The target was small ribosomal subunit protein bS6 from Candidatus Woykebacteria.

Target sequence: MNEYELAVMAKISTPQEEKNFIEEIKRLIEAIKGEAIEISELGKKRLSFPIKKQTEGNYWQISFRLSGSLPDTLNKKIKIMEPLLRHMIVKKEKVKAEILSAQKTK

Starting minibinder sequence: SEEDADNIFEVPKAGFAAVRQIAERYFSDPRVREGRELRRAPPGSPEARRLRERIRRRARRELRRLGVSDRTADRMMDVVLDEIEEAAQ

Folding the sequences together gives this model.
């Protein structure tokens, strides 16, 4: 399996907006057969220049796994989310196949 | 081809905190002064190429400390530099 970190900054004003935003990201990950492992809210961060008239945004980091699919569809769909200011996806070292096989069948 | 996902980067050994710092540099890196020079240079000109190379070299040093390979750092910076040049149009 491949492990990823999604880093996002978004314009979020209310707890309900936050919930809607994060749940949509989880649905997008699930739509590509992925699994969100951990969602971390890391607070407001400043932008070096205004984006959508914002000089700051809330920052989240979402750890997720994909077994064989690529995050390309997720990347495209996040890009057009209305609250989004910036995002990136980091691909991390693969989880060893030997460990995954032991967990899955034995 | 489309496997070139502009915002997808390999950093195999980055921990959670390193990814956060990488993202902060990618989102909010204060390359403003060098970016201003690049915005004034014609895209594709020798001046623009020199500025892009200088900015990439600096970024390699900084991003290497966070576990980013030189190849990946160059890819990250090319996305940012393309955005800067596009914003100047």
């Amino acid at each position: 399996m491949n492990e990823y970190e999604l880093a996002v900054m978004a314009k979020i004003s209310t707890p309900q907006e936050e919930k809607n935003f994060i749940e949509e990201i989880k649905r997008l990950i699930e739509a590509i057969k992925g699994e969100a492992i951990e969602i971390s809210e890391l607070g407001k961060k400043r932008l070096s220049f205004p984006i959508k008239k914002q000089t700051e945004g809330n920052y989240w980091q979402i750890s997720f796994r994909l077994s064989g699919s690529l995050p390309d569809t997720l990347n495209k769909k996040i890009k057009i989310m209305e609250p989004l200011l910036r995002h990136m996806i980091v691909k991390k070292e693969k989880v060893k196949a030997e460990i995954l096989s032991a967990q899955k069948t034995k | 081809s489309e496997e070139d996902a502009d915002n997808i980067f390999e950093v195999p050994k980055a921990g959670f905190a390193a990814v956060r710092q990488i993202a902060e540099r990618y989102f909010s890196d204060p390359r403003v002064r060098e970016g201003r020079e690049l915005r004034r240079a014609p895209p594709g000109s020798p001046e623009a190429r020199r500025l892009r190379e200088r900015i990439r070299r600096r970024a390699r040093r900084e991003l290497r400390r966070l576990g980013v390979s030189d190849r990946t750092a160059d890819r990250m910076m090319d996305v940012v530099l393309d955005e800067i040049e596009e914003a100047a149009q």

All structures and binding changes described here were predicted by computation, and none was observed experimentally.

The first mutant combined E2D and I22W. Binder Glu2, in a loop, had grazed target Asp72, while Ile22, in the first helix, had rested on target Met88. The modelled interaction became much weaker than in the parent, the starting design. No reliable binding arrangement emerged. Tryptophan may have been too bulky beside Met88, although its effect was not isolated.

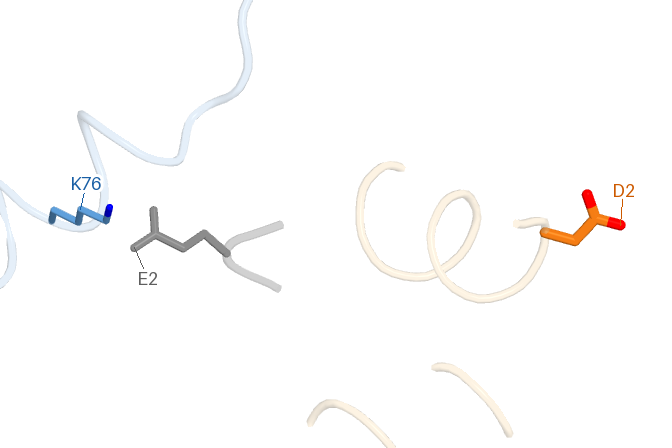
E2D near target Lys76, overlaid on the parent's pose, with the old side chain gray, the new one orange and target residues blue. Here and below, any dashes link polar atoms that lie close in one sampled model; only those that persist from model to model count as bonds in the text.

I8F and P12S altered the binder's strand and the following loop. Ile8 had contacted target Pro71, Asn75 and Ile89, and Pro12 had lain against target Glu93, sharing a backbone hydrogen bond with it. Together they greatly weakened the modelled interaction. The complex could not be placed with confidence, perhaps because a rigid ring fitted poorly at position 8 or serine loosened the loop.

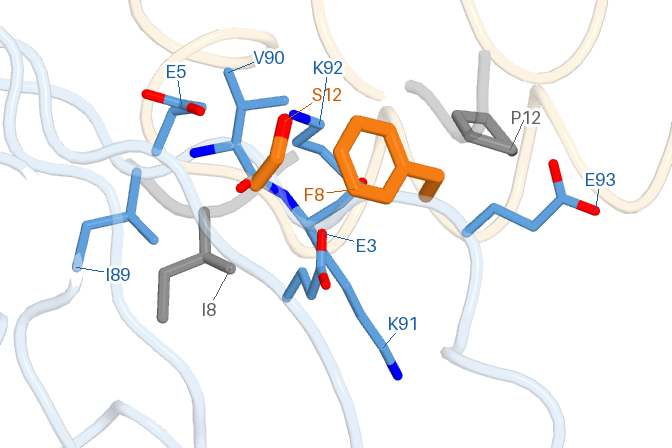
I8F and P12S overlaid on the parent's pose, near target Ile89, Val90, Lys91 and Glu93.

The next mutant carried E10I and F16L. Binder Glu10 had leaned on target Lys91, and Phe16, in the first helix, had covered target Ser40, Leu42 and Gln61. The modelled interaction was far weaker. Ile10 still met Lys91, but Leu16 exchanged the old partners for target Lys92, suggesting that leucine could not span the patch as the ring had.

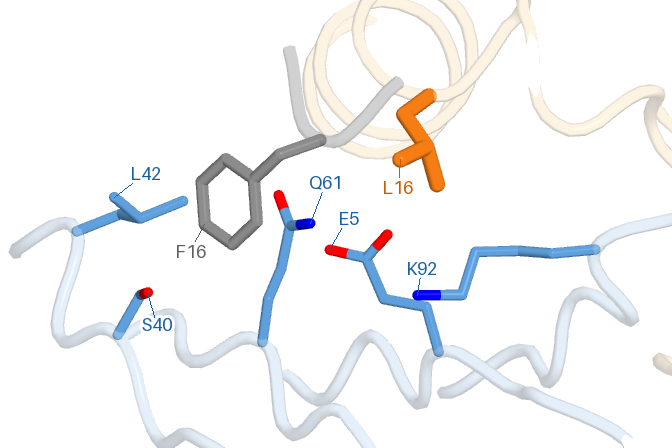
F16L with target Ser40, Leu42, Gln61 and Lys92.

I22L and F27I both changed the first helix. Ile22 had touched target Met88, while Phe27 had nestled among target Ala7, Val8, Met9, Tyr59, Arg86, His87 and Met88. A large loss of modelled interaction followed. Leu22 made no lasting contact, Ile27 lay by target Ser48, Phe49 and Arg86, and binder Val19 lost its partners. Without the ring in its largely nonpolar pocket, the helix probably sat differently.

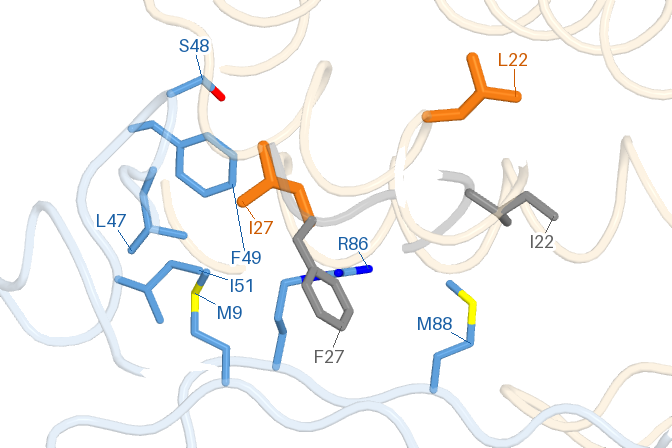
F27I and I22L with target Met9, Ser48, Phe49, Arg86 and Met88.

V11T was paired with E24A. Binder Val11 had rested on target Val90 and bonded to the backbone of target Lys91, and Glu24 had formed a salt bridge with target Lys45. The modelled interaction weakened sharply, leaving no dependable pose. Threonine resembles valine in shape, but its hydroxyl may have been costly against nonpolar Val90. The role of the salt bridge could not be separated here.

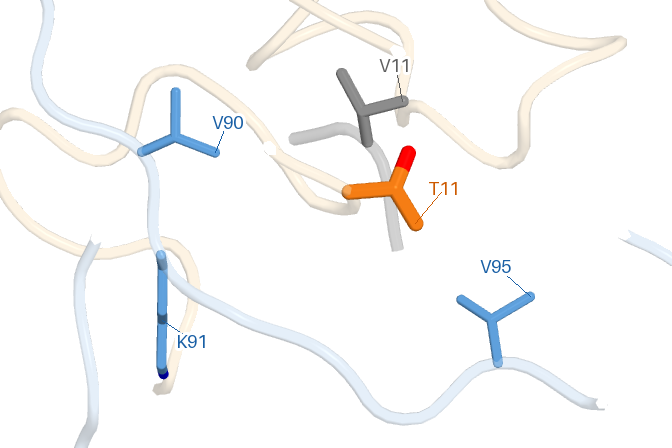
V11T with target Val90, Lys91 and Val95.

In the R20H and F27Y mutant, the replaced arginine had lain on target Leu42, near the like-charged Lys45, and the phenylalanine had occupied the pocket by target Met9, Tyr59 and Met88. The modelled interaction was again much weaker. With no trustworthy arrangement to inspect, one possible explanation was that the pocket had neither room nor a partner for tyrosine's hydroxyl.

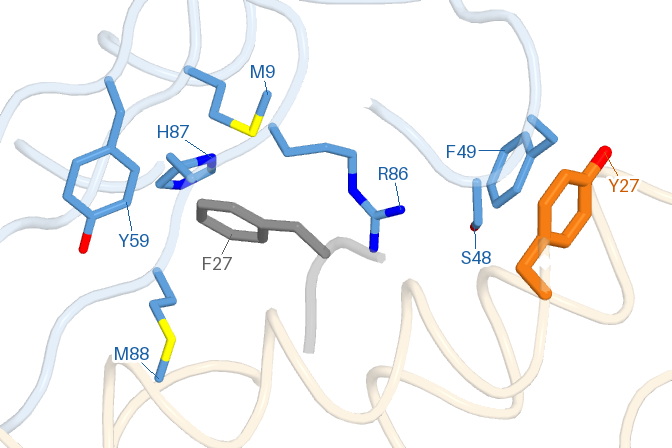
F27Y overlaid on the parent's pose, among target Met9, Tyr59, Arg86 and Met88.

I8L and F16N replaced the isoleucine beside target Pro71, Asn75 and Ile89 and the ring over target Ser40, Leu42 and Gln61. This pair weakened the modelled interaction. Leu8 kept Pro71 and Ile89 and traded Asn75 for target Tyr4. Asn16 retained only the backbone hydrogen bond to Gln61, so lost packing by the ring was a likely contributor.

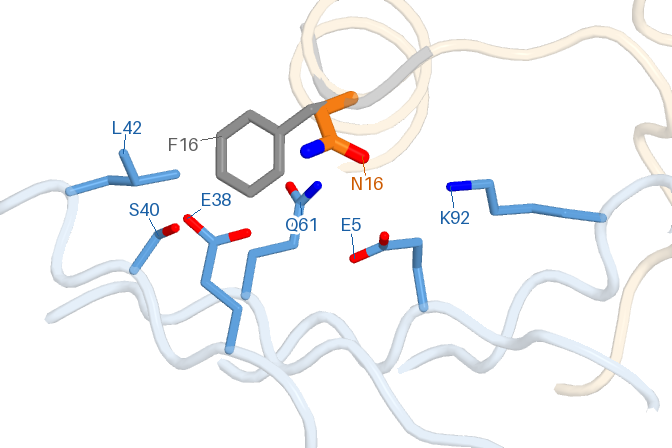
F16N with target Ser40, Leu42 and Gln61.

I8Y was combined with E83D. Binder Ile8 had sat against target Pro71, Asn75 and Ile89, and Glu83, in the fourth helix, had formed a salt bridge with target Arg86. The modelled interaction became far weaker, and the binder's position was uncertain. As with I8F, a ring may have crowded position 8, while the shorter aspartate may have fallen short of Arg86.

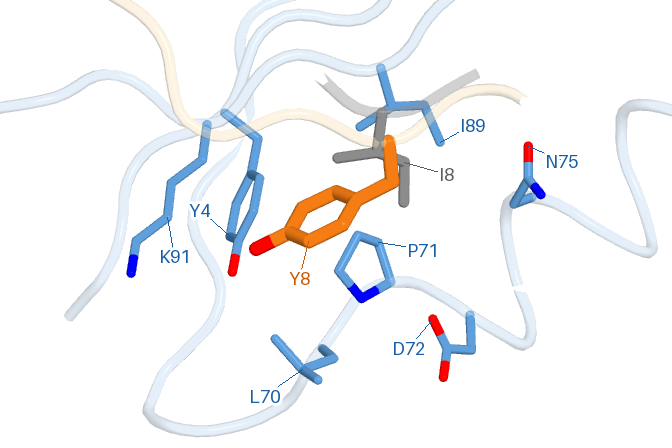
I8Y with target Tyr4, Pro71, Asn75 and Ile89.

E2R, I22F and E83I changed the binder residues that had brushed target Asp72, touched Met88 and paired with Arg86, respectively. The result was a much weaker modelled interaction. The pose shifted, and neither Arg2 nor Phe22 held a contact. Ile83 lay against Arg86 but could not form a salt bridge, and binder Val19 left target Glu5 and Gln61. New hydrogen bonds to target Gln61 and Ser48 apparently did not compensate.

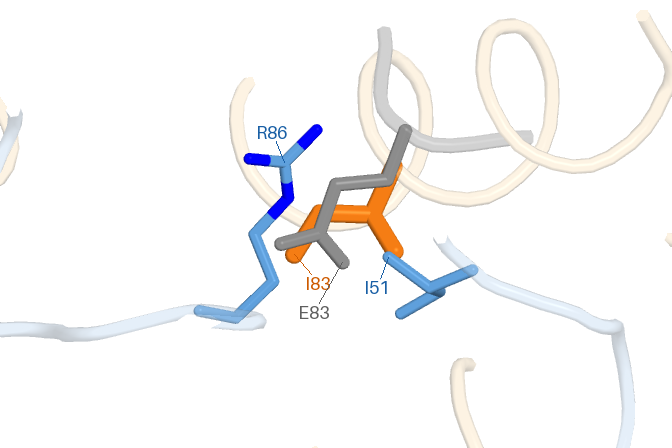
E83I with target Ile51 and Arg86, the parent laid onto the mutant's pose.

Another mutant carried E2M, E24H and V80L. Binder Glu2 had skimmed target Asp72, Glu24 had paired with target Lys45, and Val80, in the fourth helix, had made no stable contact. The modelled interaction grew stronger, and this mutant became the parent. Met2 and His24 had no persistent partners, while Leu80 just reached target Phe49 and Arg86. Hydrogen bonds appeared from binder Tyr26 to Arg86 and from the Phe27 backbone to target Ser48. A subtle reseating may have helped, but no single mutation could be credited. The Lys45 salt bridge was dispensable in this combination.

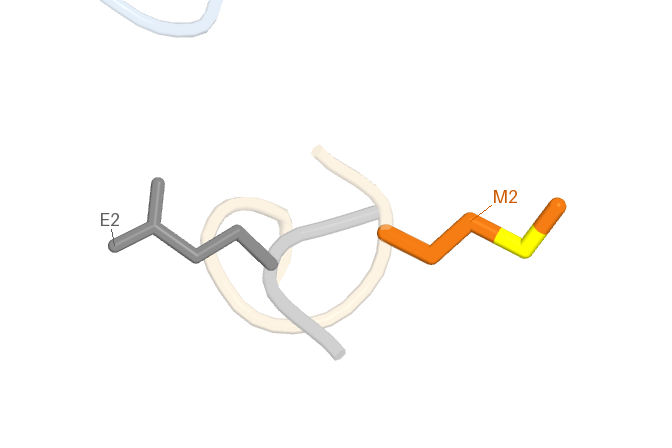
E2M, with the earlier binder laid onto the mutant's pose and no target residue close enough to draw.

V19W, R20L and I22L were added to this new parent. In its first helix, Val19 had fitted against target Glu5, Gln61 and Val90, Arg20 against Leu42, and Ile22 against Met88. They made the modelled interaction far weaker. No credible pose was found, plausibly because tryptophan needed much more space than valine between the helix and the target's sheet.

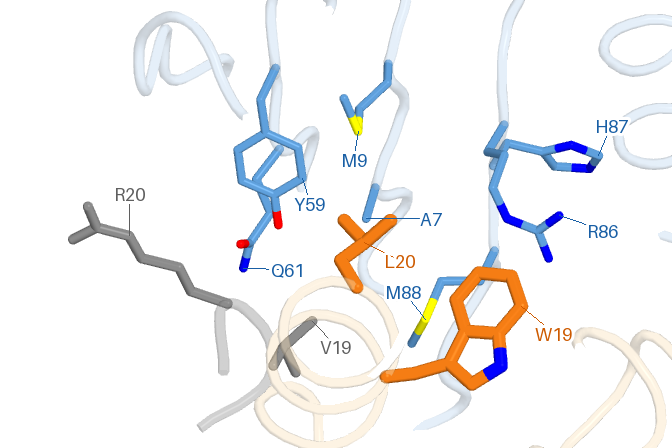
V19W and R20L overlaid on the parent's pose, near target Tyr59, Gln61 and Met88.

D29T and V32L lay just beyond the first helix. Binder Asp29 had made a backbone hydrogen bond to target Ser48, and Val32 had lacked a regular partner. The pair strengthened the modelled interaction and was carried forward in the parent. Thr29 only brushed Ser48, and Leu32 lightly touched target Ser48 and Pro50. Farther away, binder Asp4 settled against target Asp72, Asp6 formed a salt bridge with target Lys79, and Arg20 bonded to the backbone of target Leu42. The benefit may therefore have been indirect, since the slight local contacts explained little.

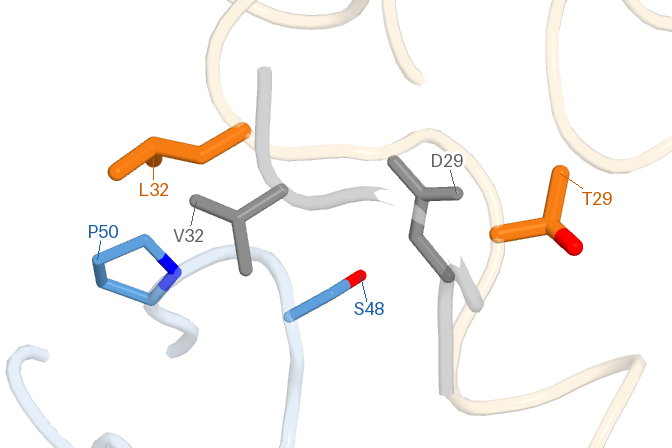
D29T and V32L with target Ser48 and Pro50.

D4N, I22T and R31Q came next. Binder Asp4 had formed a salt bridge with target Lys76 and a backbone hydrogen bond to Asn75, despite lying against the acidic Asp72. Ile22 had touched target Met88, and Arg31 had grazed Ser48. The modelled interaction weakened greatly. Asn4 merely skimmed Lys76, Thr22 and Gln31 held no contacts, and binder Phe16 left target Ser40 and Leu42. Binder Met76 now reached Met88, but the lost charge pair and helix packing probably mattered more.

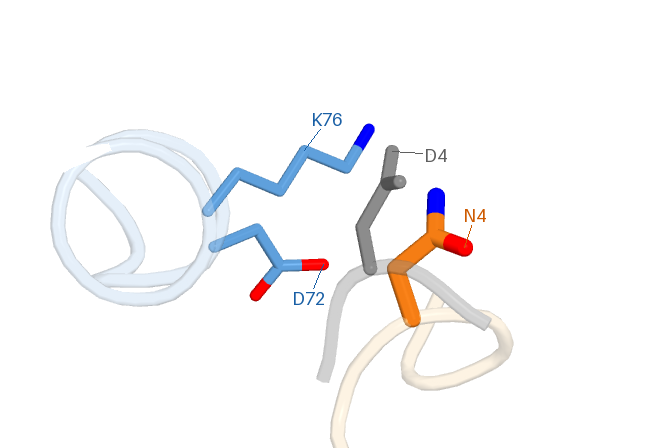
D4N with target Asp72 and Lys76.

P12R and I22D introduced charges where binder Pro12 had met target Glu93 and Ile22 had met target Met88. With both present, the modelled interaction was much weaker and no pose was convincing. Aspartate was probably ill suited to the nonpolar methionine, and removing proline may have freed the loop despite arginine's potential attraction to Glu93.

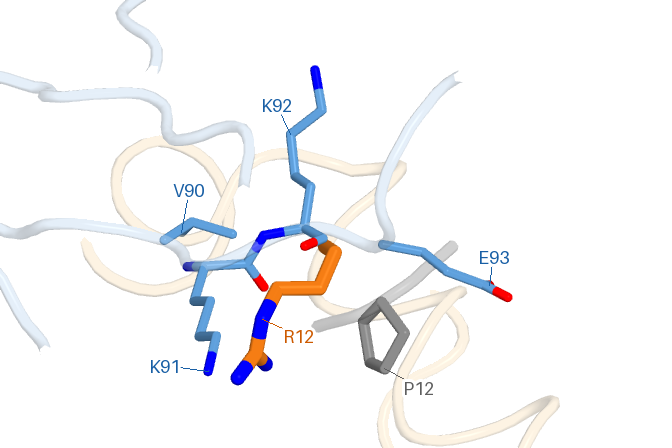
P12R overlaid on the parent's pose, beside target Lys91, Lys92 and Glu93.

The following mutant combined D4T, R20V and A23V. Binder Asp4 had paired with target Lys76, Arg20 had stretched along target Leu42 and Tyr59, and Ala23 had tucked against Tyr59 and Met88. A far weaker modelled interaction resulted. Thr4 only grazed target Lys79, Val20 touched Gln61 instead of its former partners, and Val23 kept only Met88. Binder Asp6 also lost its salt bridge. Reduced reach at position 20 and added bulk at 23 may have displaced the helix.

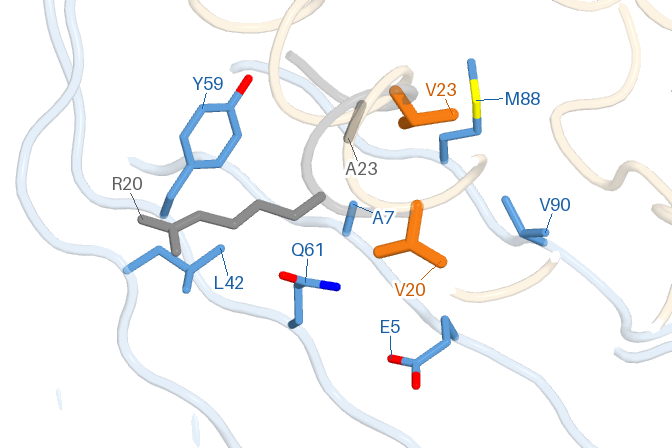
R20V and A23V with target Leu42, Tyr59, Gln61 and Met88.

F9Y and V11Y affected the segment running alongside the target's strand. Binder Phe9 had rested on target Met88 and paired with the backbones of Ile89 and Lys91, while Val11 had touched target Val90. The modelled interaction suffered a large loss of strength. The complex had no reliable geometry, perhaps because the added hydroxyl at position 9 or the bulk at 11 obstructed strand pairing.

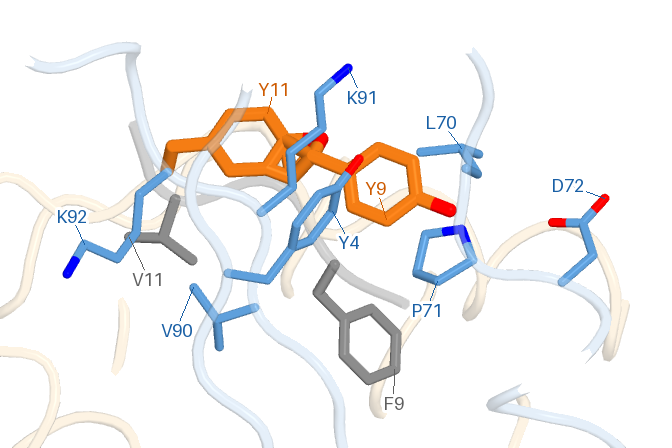
F9Y and V11Y overlaid on the parent's pose, near target Pro71, Val90 and Lys91.

F16V and Y26F replaced the binder rings that had contacted target Ser40, Leu42 and Gln61 and target Met88, respectively. The modelled interaction got weaker. Phe26 still lay on Met88, whereas Val16 kept only the backbone hydrogen bond to Gln61. Binder Glu10 gained a salt bridge to target Lys91, but Asp4 lost its bridge to Lys76. Like leucine and asparagine, valine was probably too small to cover the site at position 16.

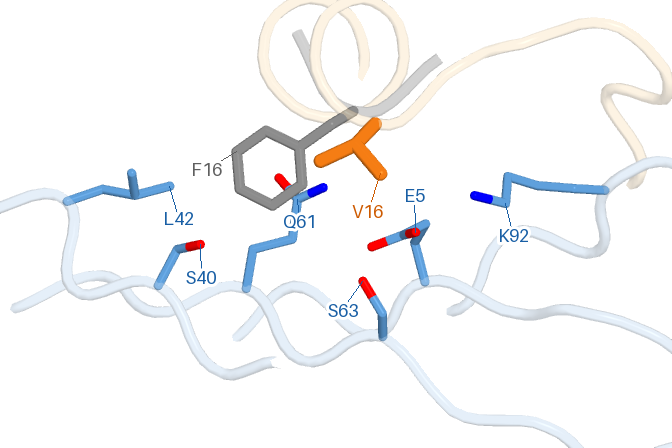
F16V with target Ser40, Leu42 and Gln61.

D6W, F9V and L32H were tested together. Binder Asp6 had bonded to target Asn75 and Lys79, Phe9 had lain on Met88, and Leu32 had brushed Ser48 and Pro50. The modelled interaction was far weaker, and the binder could not be positioned reliably. Loss of the charge pair and reduced coverage of Met88 were both plausible causes.

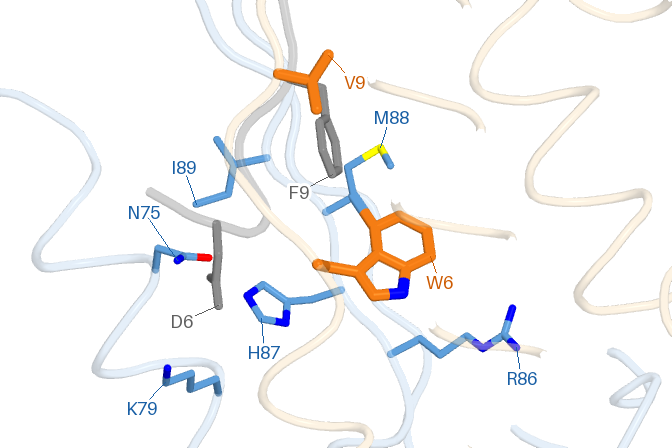
F9V and D6W with target Asn75, Lys79, Met88 and Ile89.

The best design overall carried E2M, E24H, D29T, V32L and V80L. Its modelled interaction was stronger than that of the starting design, and its interface was predicted with confidence.

Final sequence: SMEDADNIFEVPKAGFAAVRQIAHRYFSTPRLREGRELRRAPPGSPEARRLRERIRRRARRELRRLGVSDRTADRMMDVLLDEIEEAAQ

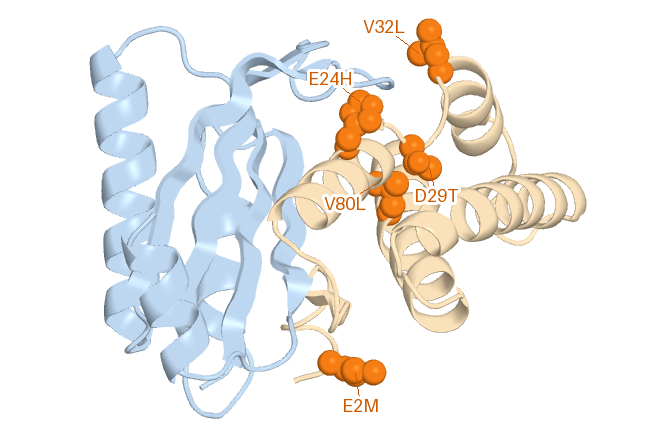
The final complex, with the target pale blue, the binder pale orange and side chains that differ from the start as orange spheres.

The predictions favored a binder that paired its backbone with target Ile89, Lys91 and Glu93 and laid a helix across the neighbouring sheet. Along the paired segment, the preferred set was aliphatic Ile8, aromatic Phe9, compact Val11 and rigid Pro12. The helix needed to cover a largely nonpolar surface, with Phe16 over target Ser40, Leu42 and Gln61, and Phe27 in the pocket by target Met9, Tyr59 and Met88. Between them, small Val19 and Ala23, long Arg20 and Ile22 beside Met88 completed the modelled fit.

At the edges, the predictions favored acidic binder residues at positions 4, 6 and 83, facing target Lys76, Lys79 and Arg86. Gains came with mutations at the periphery, including leucines at binder positions 32 and 80 near the target's Ser48 to Pro50 loop. Because every mutant carried several mutations, these individual preferences remained inferences. The predictions argued for avoiding smaller side chains at binder positions 9, 16 and 27, new rings at 8, 11 and 19, an added hydroxyl at 9 or 27, and replacement of Ile22.